# Fitting a minibinder to a NimC/NimA family protein

The site on this NimC/NimA family protein from Eubacteriales posed a problem of mixed chemistry. Leucine, methionine and aromatic side chains lay among charged and polar groups, so a binder had to cover greasy surface while finding partners for the polar atoms it took out of water. All structures and outcomes here were computed, and none came from a binding experiment.

Target sequence: MEEVFQFLRENSTFYLATAEEDQPRVRPFGAVDLYEGKLYIQTGNTKQVFAQMLKNPNIEICASGKDGRWLRVAAKAVRDDRREGRQHMLDANPELKDMYSADDGICEVFYLKDAVGAFYTFGKNPETVRF

Starting 92-residue minibinder: GHPPRSKREDDEEGARIARLLRIFLIDIDDDDPAFAEGSPRYKKMARKIVRMVEEFARLNGIPPEAFGLDPDDEEFSPEELEVLVRRFLALR

Structure prediction before any mutation:
């Protein structure tokens, strides 16, 4: 888990796929956090991705690294409706504080459950991490 | 005045600004009414971004026009912000 967090943190932008019924949807994401031993992501409840993750928690993350590796993470997104989770995300990603606050009624955080990460290096077998 | 910053400190500040720009573009590109062009959140964030990039440019002797900035304009379109991000990253 920590290697996945570091990879996503260091590569600033990753892409998160959701399912809208049988239609895949994908958009960039820019913030991650480690909290209570779980990997967290952030969005706003005014976005379609929020509604999509509530209806179907199955997501996949894809990110490219500057070191020539790339990463996939398959997981279930679980909403954490506690103020403490939102505040921890904002404290860990202080750039978000100009756009969100823990009490604005818009900021939302999800943690990854049953996650399977796979690191890919050209010409090598993938390295798998479960968390 | 302020003290000169080291090259490493300038590189770290540049990386932080680039991450903030990418996060902001994510929110405005998602067809999100809370961050629609002209909304209070958009205006606050765009003003902050312009101020941060102007200060970075000043500290490094870079004219603001290199990033596509108009010093009299406090609002930027998503396309203009994308140009700013691309030019900013090219200087890293």
């Amino acid at each position: 888990m920590e290697e996945v967090f570091q990879f996503l943190r260091e590569n600033s932008t990753f892409y998160l796929a959701t399912a809208e019924e049988d239609q895949p949807r994908v958009r960039p994401f820019g913030a991650v956090d480690l909290y209570e031993g779980k990997l967290y992501i952030q969005t706003g409840n005014t976005k379609q991705v929020f509604a999509q993750m509530l209806k179907n928690p199955n997501i996949e993350i894809c990110a490219s690294g500057k070191d020539g590796r790339w990463l996939r993470v398959a997981a279930k997104a679980v909403r954490d409706d506690r103020r403490e989770g939102r505040q921890h995300m904002l404290d860990a990603n202080p750039e978000l504080k100009d756009m969100y606050s823990a009490d604005d009624g818009i900021c939302e955080v999800f943690y990854l459950k049953d996650a399977v990460g796979a690191f890919y290096t050209f010409g090598k077998n993938p390295e798998t991490v479960r968390f | 005045g302020h003290p000169p910053r080291s090259k490493r400190e300038d590189d770290e500040e540049g990386a932080r600004i680039a991450r903030l720009l990418r996060i902001f573009l994510i929110d405005i590109d998602d067809d999100d009414p809370a961050f629609a062009e002209g909304s209070p959140r958009y205006k606050k964030m765009a003003r902050k971004i312009v101020r941060m990039v102007e200060e970075f440019a000043r500290l490094n002797g870079i004219p603001p026009e290199a990033f596509g900035l108009d010093p009299d304009d406090e609002e930027f379109s998503p396309e203009e912000l994308e140009v700013l991000v691309r030019r900013f990253l090219a200087l890293r």

In the starting model, the binder's first helix ran past target P28, F29, G30 and E95. The following loop met target T46, K47 and Y100, and the second helix faced target D98 and M99. Each variant was built on, and compared with, the best design so far, called the incumbent. Edits always refer to binder positions.

## The first helix and the adjoining loop

D27N produced much tighter predicted binding. Binder D27 had formed a salt bridge with target K47 and hydrogen bonds to the K47 backbone and Y100. Asparagine kept those hydrogen bonds, replaced the salt bridge with a neutral hydrogen bond, and added close contact with target K47 and M99. A carboxylate is costly to strip of water, so an uncharged group of similar shape probably suited this spot better. The variant became the incumbent.

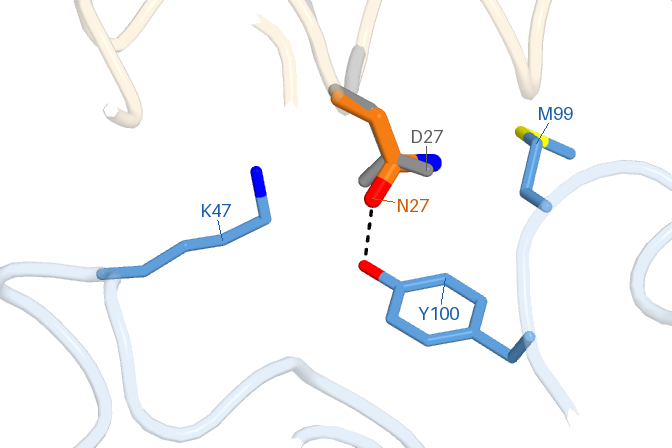
D27N beside target K47, M99 and Y100, with the old side chain gray, the new one orange and target residues blue. These views use one predicted model apiece and draw its polar contacts as dashes; the discussion ignores those that don't recur across predictions.

Next came R19Y/F35L, and the computed verdict was a large loss. Binder R19, in the first helix, had paired with target E95, while binder F35, in the loop, had rested against target M99 and Y100. The variant could not be placed reliably on the target, leaving no new contacts to read and no way to divide the blame. Both edits were dropped.

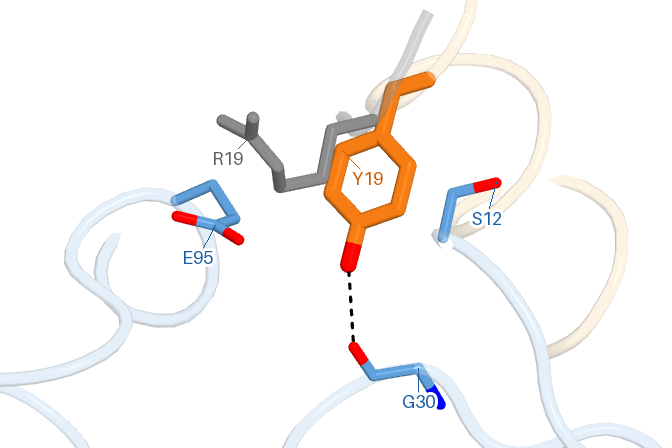
R19Y with target S12, G30 and E95.

The F35Y variant was a weaker predicted binder than the incumbent. The added hydroxyl allowed a hydrogen bond to the backbone of target M99, but the ring lost target Y100, and binder D32 no longer lay against target T46. The new bond apparently did not repay the disturbed packing, and F35 stayed.

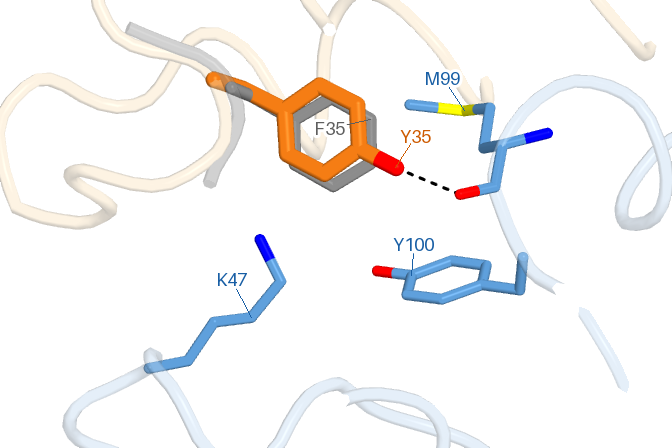
F35Y with target K47, M99 and Y100.

I23F/P33S left predicted binding essentially unaltered. In the first helix, binder I23 had met target L96 and M99. Phenylalanine kept L96, gave up M99 and spread across target G30, A31, N93 and E95. In the loop, serine lost the proline's contact with target T46. Either both edits were harmless or their effects cancelled, and neither was kept.

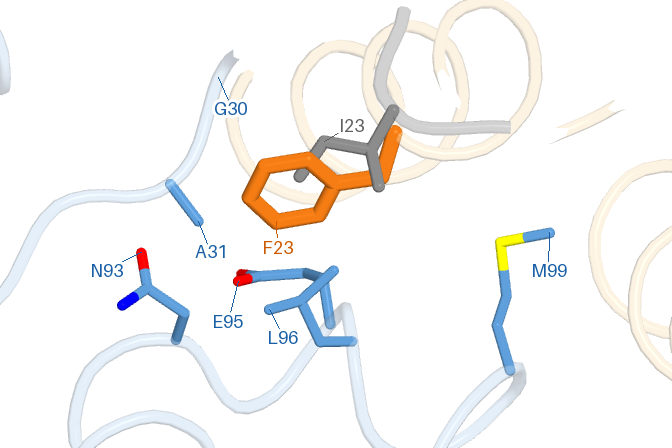
I23F with target G30, A31, N93, E95, L96 and M99.

For I26W, the computed verdict was a loss. Binder I26, in the first helix, had covered target P28 and F29, and tryptophan retained both while reaching target T13. Binder R19 and R22 gained hydrogen bonds, but R19 lost packing with target E95, as binder D32 did with target K47. The bulky ring may have shifted the binder's seating. I26 was retained.

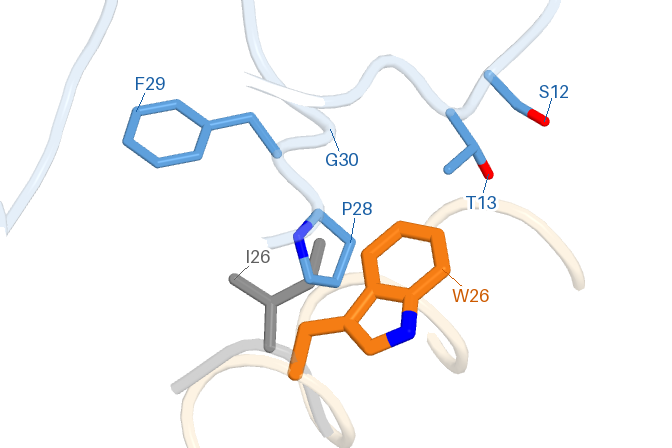
I26W with target S12, T13, P28, F29 and G30.

The I26H/N27D variant was predicted to bind far more weakly than the incumbent, and it was discarded. No trustworthy model of the complex emerged. Restoring aspartate undid the earlier gain and was probably part of the cause. A polar histidine may also have been a poor cover for target P28 and F29, although its effect was not isolated.

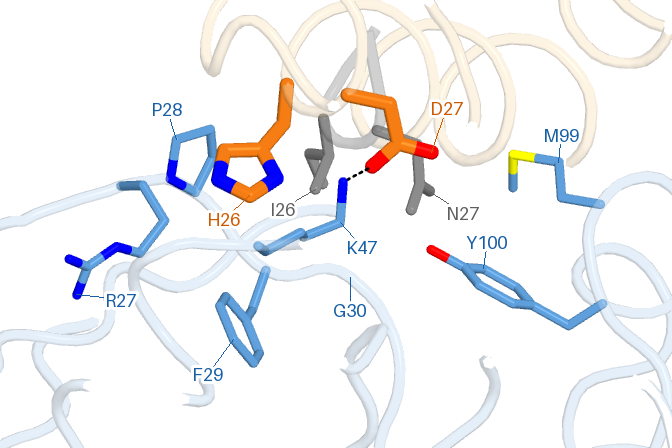
I26H/N27D with target R27, P28, F29, G30, K47, M99 and Y100.

I23L yielded tighter predicted binding. Leucine kept the isoleucine's contact with target L96 and exchanged target M99 for G30 and E95, while binder R19 gained a hydrogen bond to the G30 backbone. Leucine branches farther from the main chain and favors helices, which may have let it settle better. Reach alone was an unlikely explanation, since phenylalanine had touched those residues too. I23L joined D27N in the incumbent.

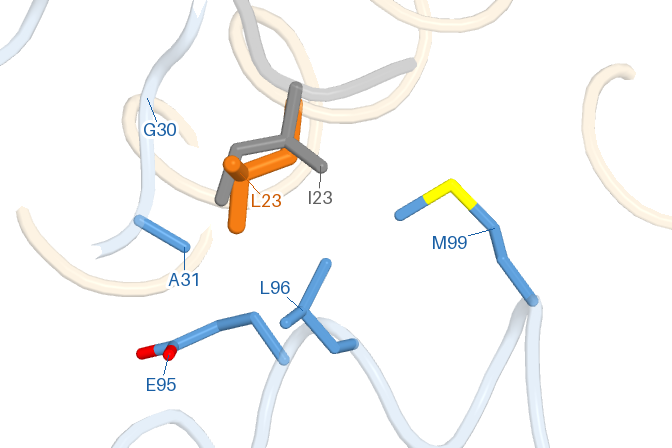
I23L with target G30, A31, E95, L96 and M99.

## The second helix and the contacts around E95

M52Y drew a neutral verdict in the predictions. Binder M52, in the second helix, had no persistent target contact, and tyrosine only grazed target D98. So marginal a touch presumably buried little surface, and the edit was not kept.

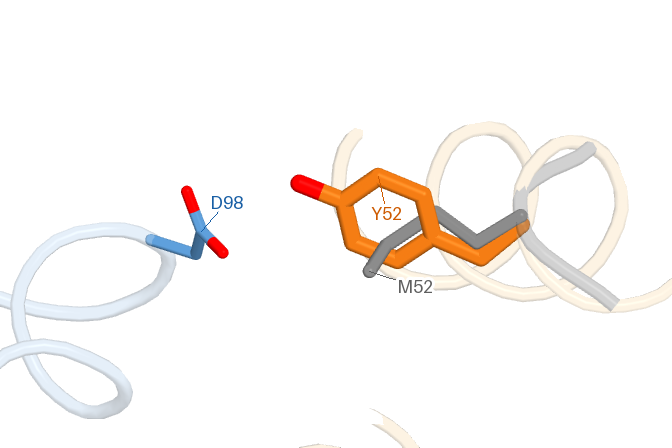
M52Y with target D98.

The M45A variant was about level with the incumbent in predicted binding. Binder M45 had lain against target D98 and M99, which alanine merely brushed, while binder R41 gained packing with target D104 and I106. Either the long side chain contributed little or the arginine compensated. M45 stayed.

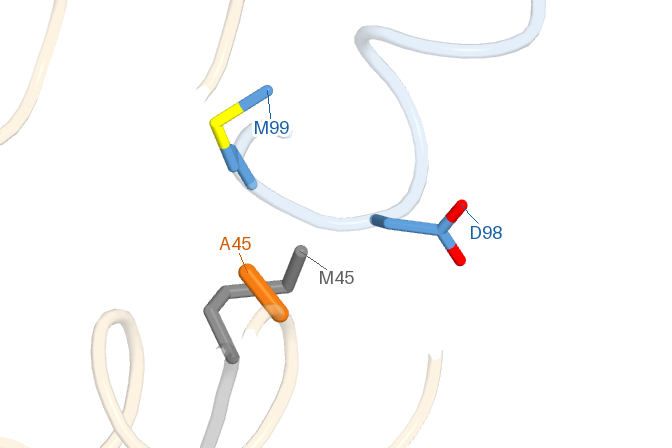
M45A with target D98 and M99.

R19N/M45V gave tighter predicted binding. Binder R19 had a salt bridge with target E95 and hydrogen bonds to target G30 and N93, but it also sat near the like charge of target R9. Asparagine lay against E95 and hydrogen-bonded to it without that repulsion. Binder R22 gained hydrogen bonds to target T13 and the backbones of S12 and G30. Valine at binder position 45 kept target M99 and released D98. Relief of charge repulsion was a plausible cause, but neither edit was tested alone. Both entered the incumbent.

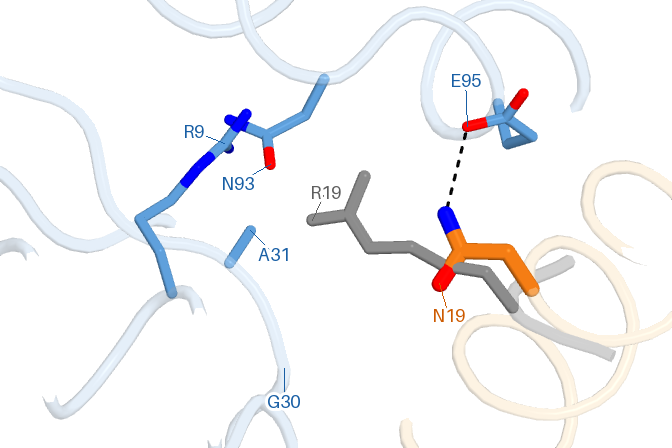
R19N with target R9, G30, A31, N93 and E95.

## The loop, its neighbors and the periphery

For L23F/F35L, the computed verdict was a large loss. Phenylalanine at binder position 23 kept the leucine's contacts and added target A31. Leucine at position 35, however, lost target Y100 and scarcely reached M99. Binder D32 also lost its salt bridge with target K47, and binder N27 its bond to that residue's backbone. F35L had now appeared in two large losses, suggesting that the loop needed the ring, though the edit was never isolated. The pair was rejected.

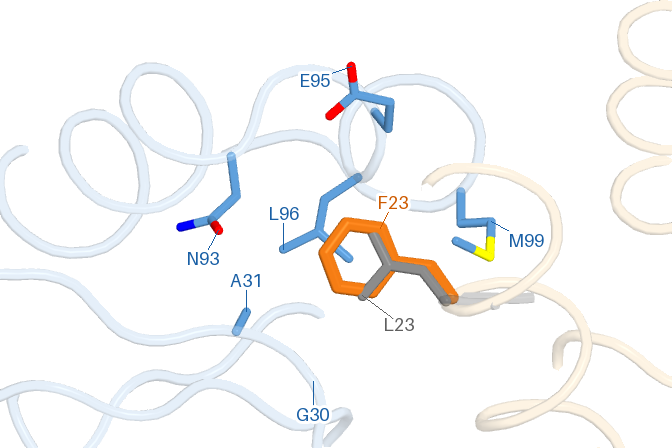
L23F with target G30, A31, N93, E95, L96 and M99.

The D32H/K48R variant was a weaker predicted binder than the incumbent. Histidine in the loop kept a hydrogen bond to target T46 and reached target G44 and Y100, but gave up the salt bridge with K47. Binder N27 also lost its hold on the K47 backbone. In the second helix, arginine reproduced the lysine's packing and salt bridge with target D98. The loop edit therefore looked the likelier cause, and neither was kept.

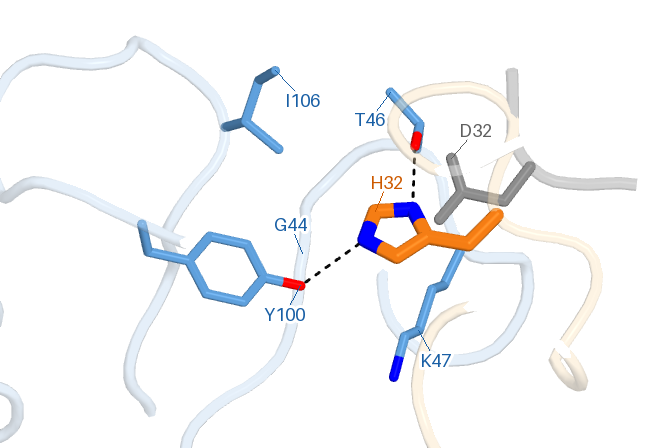
D32H with target G44, T46, K47, Y100 and I106.

K7P produced no real change in predicted binding. Neither residue made lasting target contact from this position early in the first helix, although binder R22 lost its bond to the target S12 backbone. Proline is often tolerated near the start of a helix, which may explain the result. The incumbent stood.

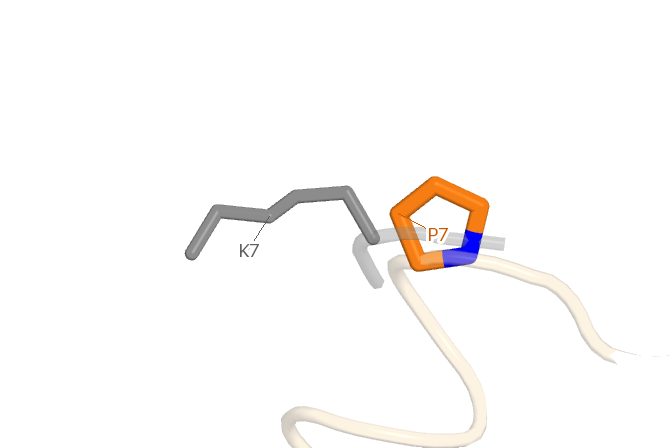
K7P, with no target residue close enough to be drawn.

For D32Q, the computed verdict was a loss. Glutamine still hydrogen-bonded to target T46 and touched K47, but could not form the aspartate's salt bridge. As with histidine, binder N27 lost its packing and backbone bond with target K47. Binder A34 also left target T46. This single edit suggested that the short, charged aspartate helped seat the whole loop, and D32 stayed.

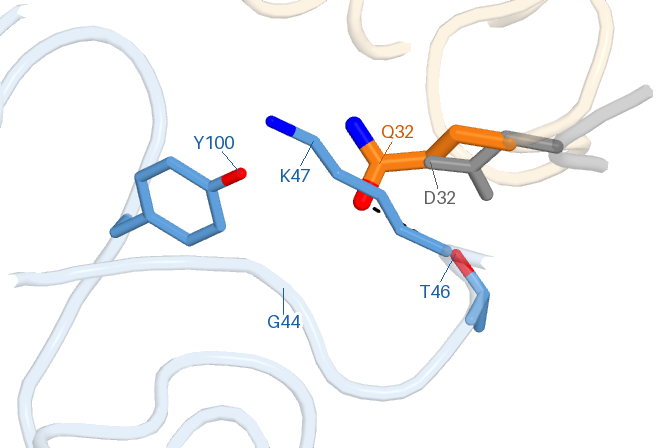
D32Q with target G44, T46, K47 and Y100.

The D72T variant was indistinguishable from the incumbent in predicted binding. Neither side chain engaged the target from this outlying binder loop, so the lost charge presumably mattered little. The edit was set aside.

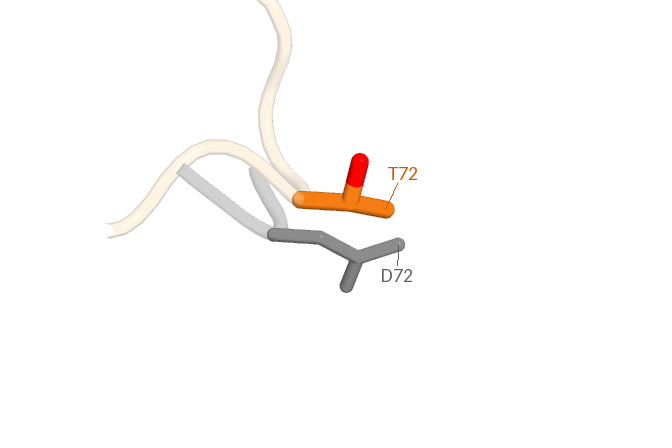
D72T, with no target residue close enough to be drawn.

D11R left predicted binding much as it was. It reversed a charge in the binder's first helix, but neither residue had a stable target partner, which probably explained the indifference. It was not adopted.

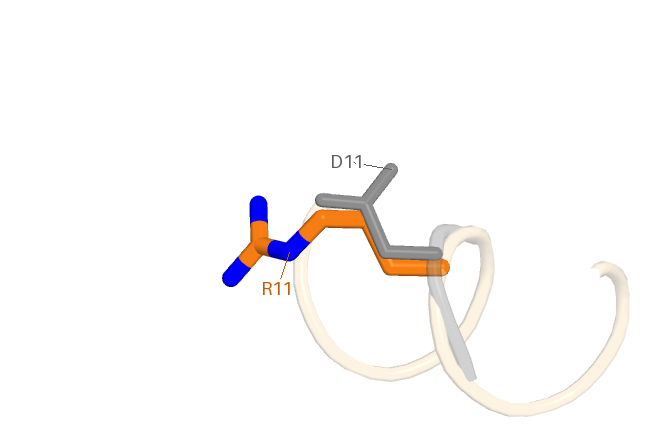
D11R, with no target residue close enough to be drawn.

For P33L/K48R, the computed verdict was a loss. Leucine gave up the proline's faint touch on target T46, and binder D32 lost packing with target K47. Arginine kept the salt bridge with target D98 but no longer lay closely against it. Either a loosened loop or a poorer fit at D98 could have contributed. Both edits were dropped.

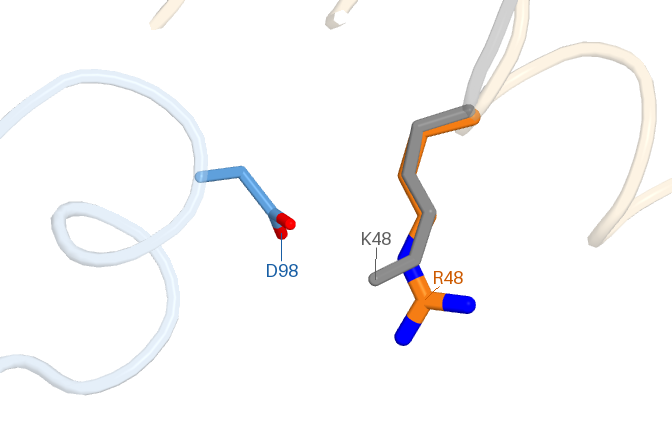
K48R with target D98.

The N27A variant was about equal to the incumbent in predicted binding. Alanine lost the asparagine's hydrogen bonds and only skimmed target K47, M99 and Y100, while binder D30 gained contact with target R27 and K47. This suggested that D27N had helped more by removing a charge than through the amide's own bonds. N27 was retained.

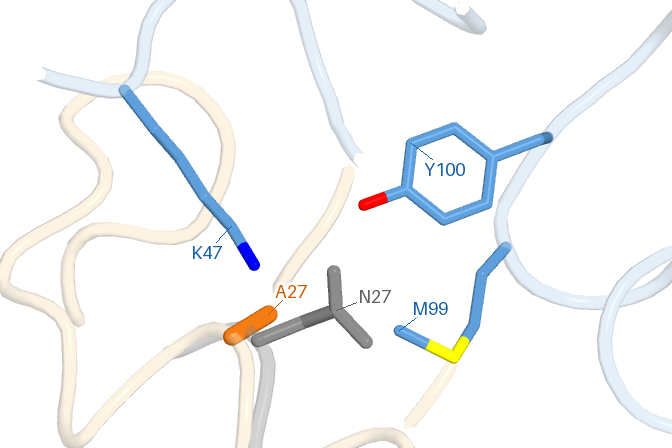
N27A with target K47, M99 and Y100.

## The complex as a whole

The best design carried R19N/I23L/D27N/M45V. It was predicted to bind far better than the start, and its interface was modelled with confidence.

Final sequence: GHPPRSKREDDEEGARIANLLRLFLINIDDDDPAFAEGSPRYKKVARKIVRMVEEFARLNGIPPEAFGLDPDDEEFSPEELEVLVRRFLALR

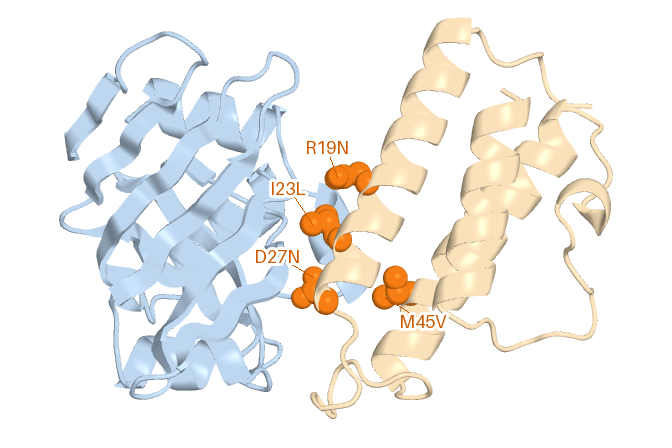
The final complex, with the target pale blue, the binder pale orange and side chains that differ from the start as orange spheres.

The predictions favored a nonpolar core of well-fitted side chains. Binder L23 covered target G30, L96 and M99, binder I26 covered target P28 and F29, and binder F35 lay against target M99 and Y100. Binder F24 and V45 also met target M99, though position 45 tolerated alanine. Extra contacts alone were no guide, since tryptophan at binder position 26 and tyrosine at 35 each added one and weakened predicted binding.

Around that core, the predictions favored placing charge selectively. Binder position 27 did best with a small neutral residue, whereas position 32 did best with aspartate, although both faced target K47. Asparagine at binder position 19, which avoided a positive charge near target R9, was favored together with V45. Binder R22 bonded to target S12, T13 and G30, while binder R41 and K48 paired with target D104 and D98, respectively. Edits away from the interface offered no predicted gain. The main changes to avoid were an acid at binder position 27, loss of the acid at 32, and replacement of I26 or F35.